# Tuning a minibinder against a DUF2750 protein

The target is a DUF2750 domain-containing protein from Bacillales.

Target sequence: MKIQKKLPKYKLQPLRIPSGWETSYNSLTELDPELLNKDDYDKWLNFTEDLLQIKNSKKNILLDVGWYPEADPEGVYGLDVVEDFNWENPVTSFETKQKGELIEKIELLMWQLS

Starting binder sequence: QKKLYKASKKLLEVIRNAPPENLEARLLWQKIRLDFYQARKEDPNIKGPAPFEGALLWLQRQGMSIDEIIENTEKVISALEKRLKRQ

Here is the predicted structure of the unmutated complex.
Amino acid sequence: MKIQKKLPKYKLQPLRIPSGWETSYNSLTELDPELLNKDDYDKWLNFTEDLLQIKNSKKNILLDVGWYPEADPEGVYGLDVVEDFNWENPVTSFETKQKGELIEKIELLMWQLS
Amino acid sequence: QKKLYKASKKLLEVIRNAPPENLEARLLWQKIRLDFYQARKEDPNIKGPAPFEGALLWLQRQGMSIDEIIENTEKVISALEKRLKRQ
């Protein structure tokens, strides 16, 4: 009998977060999309359009990370840098299928925009 | 049921911030998203919650039509429903 109302939990991806930045939402797990079987529906459900939001309140900058389209093995990580809540015109947008490249970009941007 | 996307920002925030393993909350979130995208298809001037607007922009930038975006949302809803009902 399977009484699953919840997905299995996975560890969050470690991030080096410099002073001045704080997460407001984090569901970016350790799962690597390049290592997943495309038929593994339960694991792909962890790839949502709302993975990570990190903000610098003093500079009013937000990094917003998601996977697009949600739960789609053919999707990509998307990263927007948003200033002053201007979601319609992000300062920078970046996309990649590679988790390592995503993590590097997130950490680089936080250092550059500090 | 229609105009679910006009729910209060506070209610939407609660639903969005539920733990990602909470499939019931995720299903509700996707149903609200679907309601908004269907409304936007019928009236391009309709505005909705920022997260759904942001996702729409990302997907359209990747070349997806509103119909394809709705279909993807319907697939996610179906997957969540099957998971919730599986025994």

All structures and effects on binding described here are computed, not measured.

## Around the target's Glu49 and Glu70 loops

What does L59F do in the binder's third helix, where Leu59 rests against the target's Tyr68 and Pro69? Predicted binding is far weaker, so the starting design remains the template, the best design so far. The mutant cannot be placed reliably on the target; perhaps the rigid ring is too bulky here.

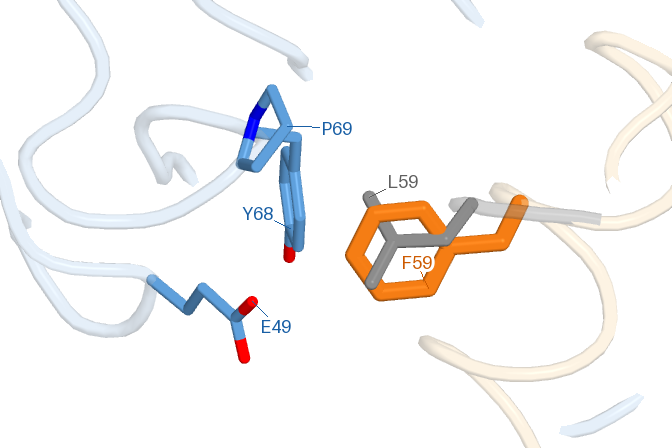
L59F, with the old side chain in gray, the new one in orange, and target Glu49, Tyr68 and Pro69 in blue. Dashes in these pictures mark polar contacts in a single prediction; a bond that most other predictions lack is treated as absent in the text.

In the binder's second helix, Arg26 forms a salt bridge with target Glu70 and a hydrogen bond to the backbone of target Leu45. How does R26W fare? It weakens predicted binding and is set aside. Tryptophan lies against target Thr48, which apparently cannot repay the loss of both polar links.

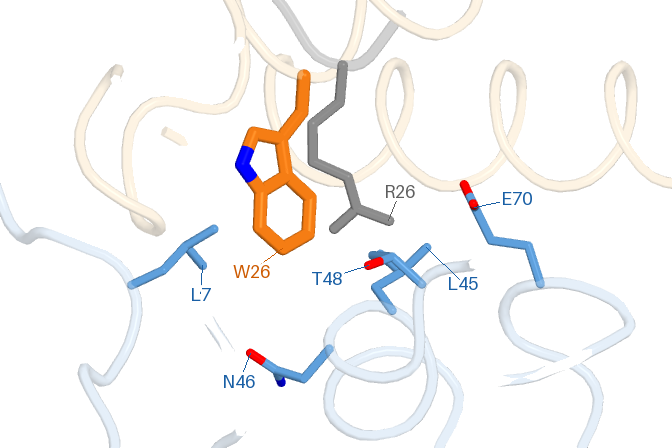
R26W near target Leu45, Thr48 and Glu70.

Further along that helix, Arg33 pairs with the target's Glu49 and Glu70. What happens when R33E reverses its charge? Predicted binding is stronger, and this mutant becomes the template. The local contacts do not explain why, since Glu33 now sits near two like charges. Changes elsewhere may contribute: binder Trp29 gains a hydrogen bond to target Asp50, and binder Gln62 trades its bond with target Glu95 for one to the Tyr68 backbone.

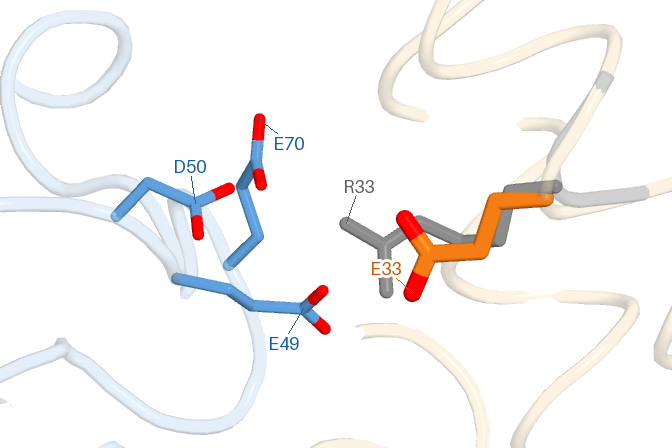
R33E near target Glu49, Asp50 and Glu70.

Val76, in the binder's fourth helix, touches target Glu70. What comes of enlarging it with V76F? The mutant is predicted to bind more weakly, so valine stays. The ring also reaches target Leu45, Thr48 and Ala71, but binder Arg26 loses its salt bridge to Glu70, and binder Trp58 its hydrogen bond to target Asp80. The extra bulk probably displaces more valuable contacts.

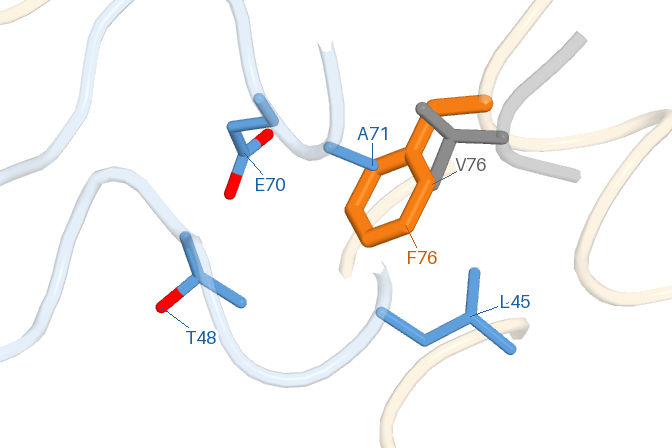
V76F among target Leu45, Thr48, Glu70 and Ala71.

Gln30, in the binder's second helix, hydrogen-bonds to target Glu70. Does a positive charge from Q30K make a difference? Predicted binding strengthens, and the substitution is carried forward. Lys30 lies against Glu70 and forms salt bridges with both it and target Glu49, so it likely suits this acidic patch better than a neutral amide.

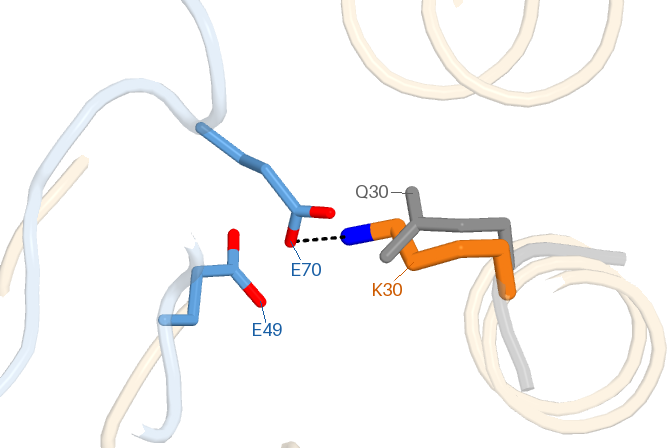
Q30K beside target Glu49 and Glu70.

Asn72, in the binder's fourth helix, only grazes target Pro69 and Glu70. What follows from N72E? Weaker predicted binding leaves the template as it is. The new carboxylate lies near the target's Asp72, suggesting repulsion, and binder Met64 loses contact with Pro69.

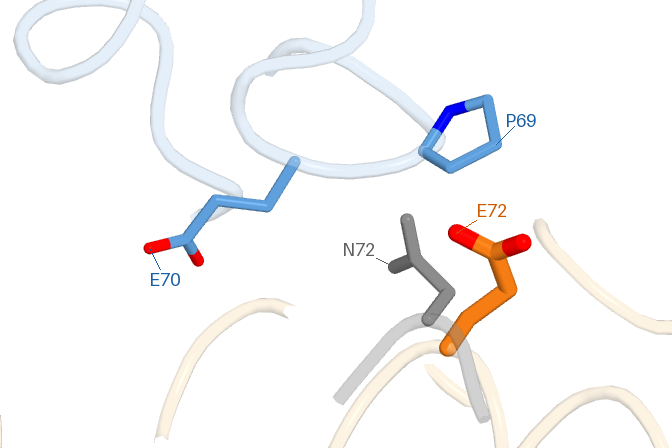
N72E beside target Pro69 and Glu70.

What if N72H replaces the same lightly engaged asparagine? This mutant has stronger predicted binding and takes over as the template. Histidine settles against target Pro69 and Asp72 and hydrogen-bonds to the Glu70 backbone. Its ring plausibly supplies both surface and a hydrogen-bond donor without adding negative charge.

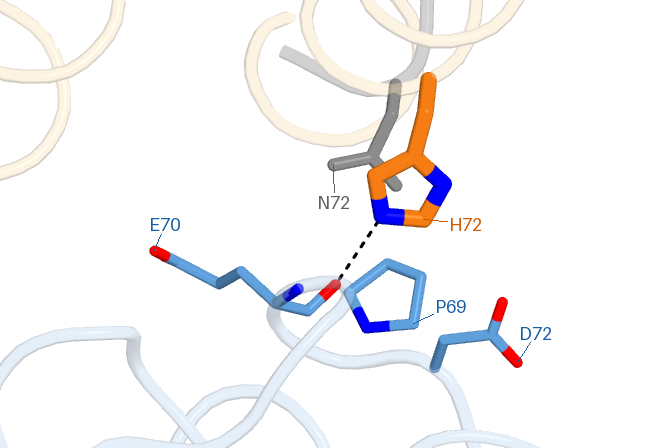
N72H beside target Pro69, Glu70 and Asp72.

## The target's Asp42 helix and N-terminal stretch

Near the binder's C-terminus, Arg86 forms a salt bridge with target Asp42. Does removing its charge with R86N matter? Predicted binding is about the same, and the template keeps arginine. Asn86 finds no lasting partner, so the bridge seems dispensable, as ion pairs exposed to water often are.

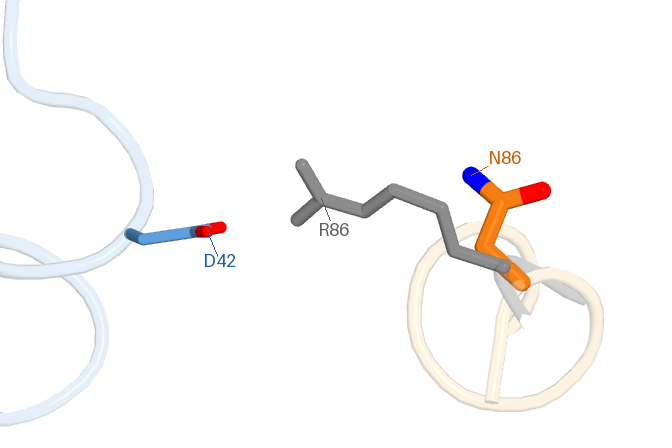
R86N near target Asp42.

How does R26L compare with binder Arg26 and its links to target Glu70 and the Leu45 backbone? Binding is predicted to be weaker, and arginine is retained. Leucine only brushes Leu45, and the binder sits differently on the target. Together with the tryptophan mutant, this suggests that hydrophobic bulk cannot replace arginine's charge and hydrogen bonding here.

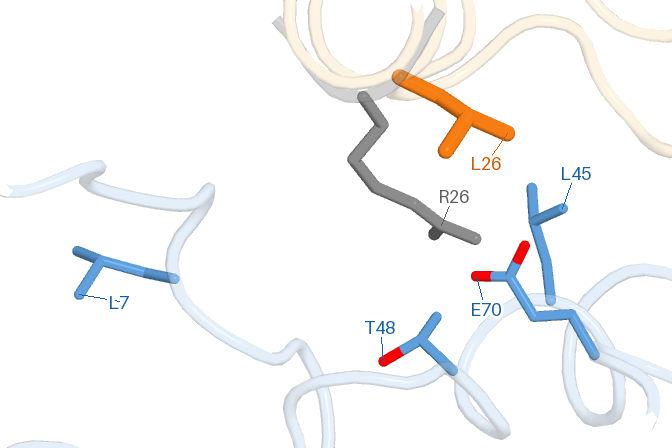
R26L near target Leu7, Leu45, Thr48 and Glu70.

Leu84, late in the binder's fourth helix, meets target Lys5 through packing and a backbone hydrogen bond. What does shortening it with L84V do? Predicted binding hardly moves, and the template stands. Valine keeps no regular contact with the target, which implies that the link to Lys5 contributes little.

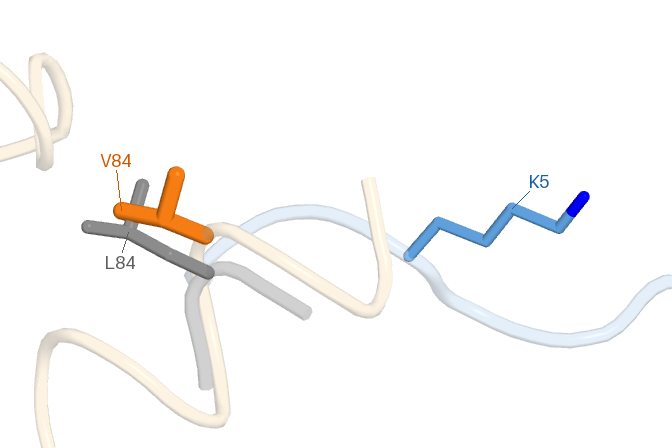
L84V near target Lys5.

## The binder's second and third helices

Tyr37, in the binder's second helix, makes only glancing contact with target Glu49. What is the effect of deleting its hydroxyl with Y37F? There is little change in predicted binding, so tyrosine stays. Phe37 has no consistent contact, and the hydroxyl appears unimportant to the interface.

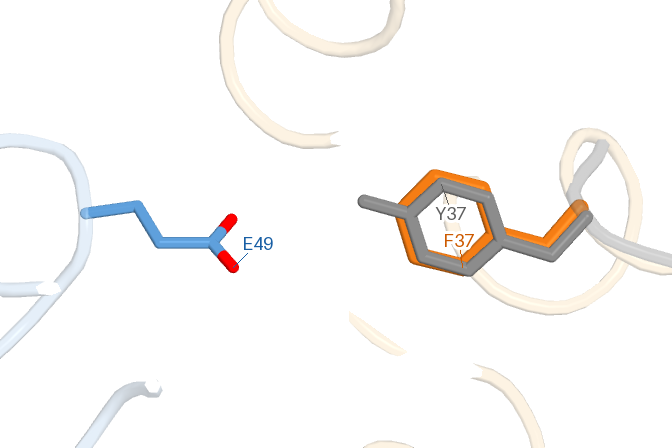
Y37F near target Glu49.

In the binder's third helix, Ala50 touches target Trp87, while Gly54 has no regular partner. How does A50Q+G54T turn out? The pair gives stronger predicted binding, and both substitutions enter the template. Gln50 still lies against Trp87, and Thr54 lightly meets target Asp64, Tyr68, Asp80 and Trp87. Binder Trp29, Ala55 and Leu80 also gain contacts. A fuller surface or a helix steadied by replacing glycine could be responsible, but neither substitution can be credited alone.

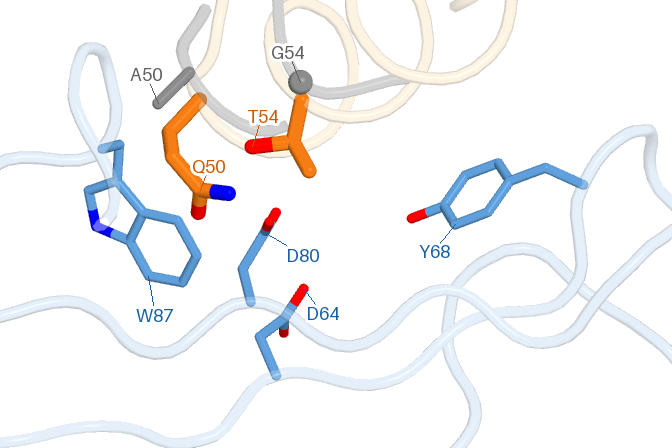
A50Q+G54T among target Asp64, Tyr68, Asp80 and Trp87.

With binder Gln50 now resting on target Trp87, what does the shorter amide of Q50N change? Predicted binding stays level, and glutamine is kept. Asparagine reaches the same ring, so exact length seems to matter little.

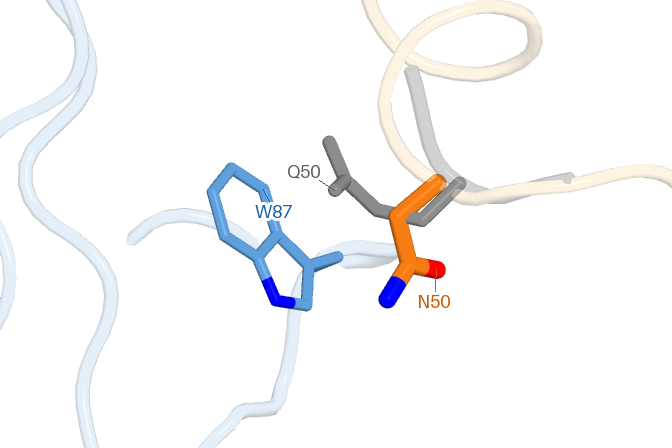
Q50N beside target Trp87.

Binder Lys30 bridges target Glu49 and Glu70. What happens with the aromatic side chain of K30Y? Predicted binding weakens, so the template retains lysine. Tyrosine touches and hydrogen-bonds to Glu70, but both salt bridges are gone. Since glutamine and tyrosine each offer a hydrogen bond yet trail lysine, positive charge is the likely advantage.

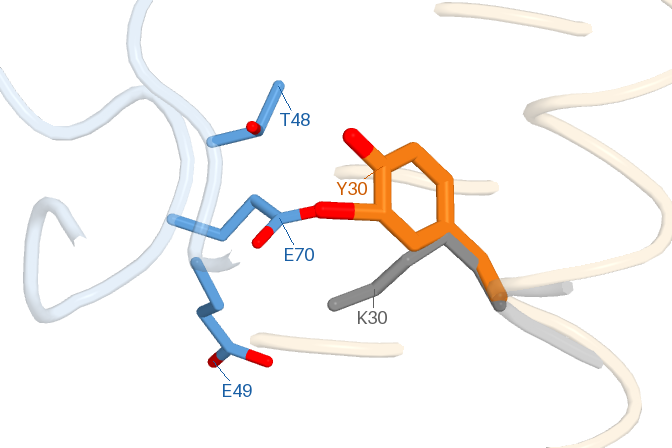
K30Y near target Thr48, Glu49 and Glu70.

How does Q50D fare, putting an acid where binder Gln50 leans on target Trp87? The mutant roughly matches the template in predicted binding and is not adopted. Aspartate keeps the contact and adds a hydrogen bond to Trp87, while binder Arg16 gains a salt bridge to target Asp64. The cost of drawing charges out of water may offset these gains.

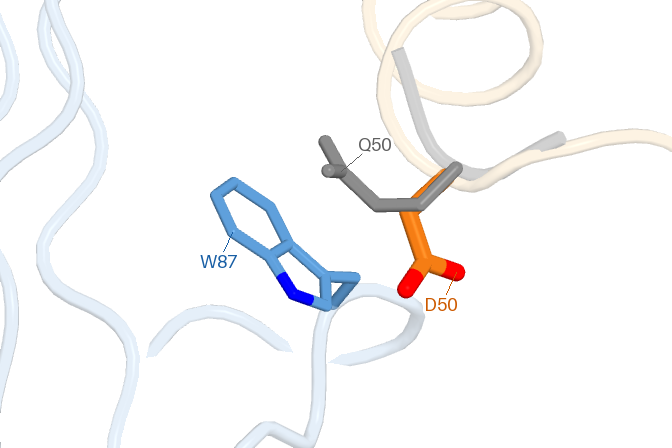
Q50D beside target Trp87.

Glu24, early in the binder's second helix, has no settled contact with the target. Does E24H alter anything? Predicted binding is essentially unchanged, as is the template. Histidine just skims target Lys2, probably too lightly to count.

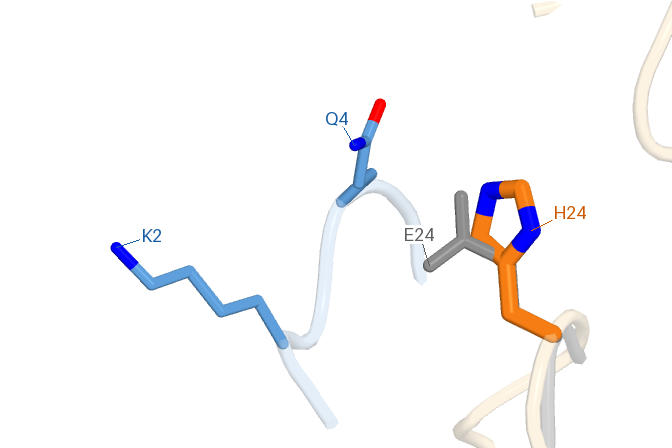
E24H near target Lys2 and Gln4.

## The whole interface

The best design carries Q30K+R33E+A50Q+G54T+N72H. Its predicted binding is far stronger than the starting design's, and its interface is modelled with confidence.

Final binder sequence: QKKLYKASKKLLEVIRNAPPENLEARLLWKKIELDFYQARKEDPNIKGPQPFETALLWLQRQGMSIDEIIEHTEKVISALEKRLKRQ

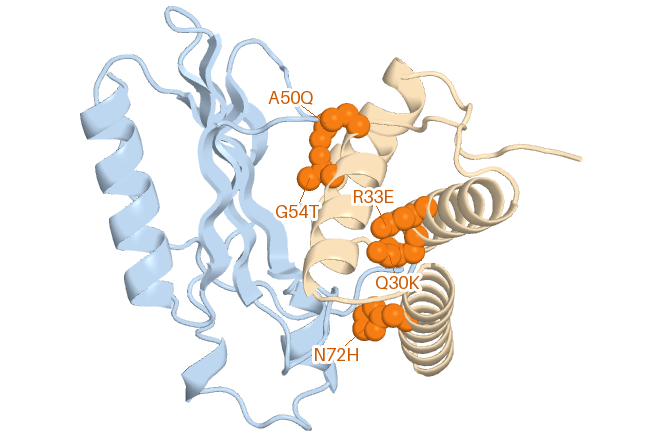
The final complex, with the target in pale blue, the binder in pale orange, and side chains that differ from the start as orange spheres.

The predictions favor well-placed positive charges against the target's acidic loops: binder Arg26 for Glu70 and the Leu45 backbone, and binder Lys30 for Glu49 and Glu70. Charge matching has limits, however, since glutamate outranks arginine at binder position 33 for reasons that remain unclear.

Along the target's Tyr68 to Asp72 stretch, they favor histidine at binder position 72 and the aliphatic binder residues Leu59 and Val76. Near target Trp87, they favor binder Gln50 and Thr54 together, with asparagine or aspartate about as suitable at position 50. Binder Trp58 lies across the target's strands and joins binder Arg61 in engaging target Asp80, though no mutant tests either one. Binder positions 24, 37, 84 and 86 tolerate the substitutions tried.

On the binder, the predictions argue against phenylalanine at 59 or 76, hydrophobic replacements at 26, a neutral side chain at 30 and an acid at 72.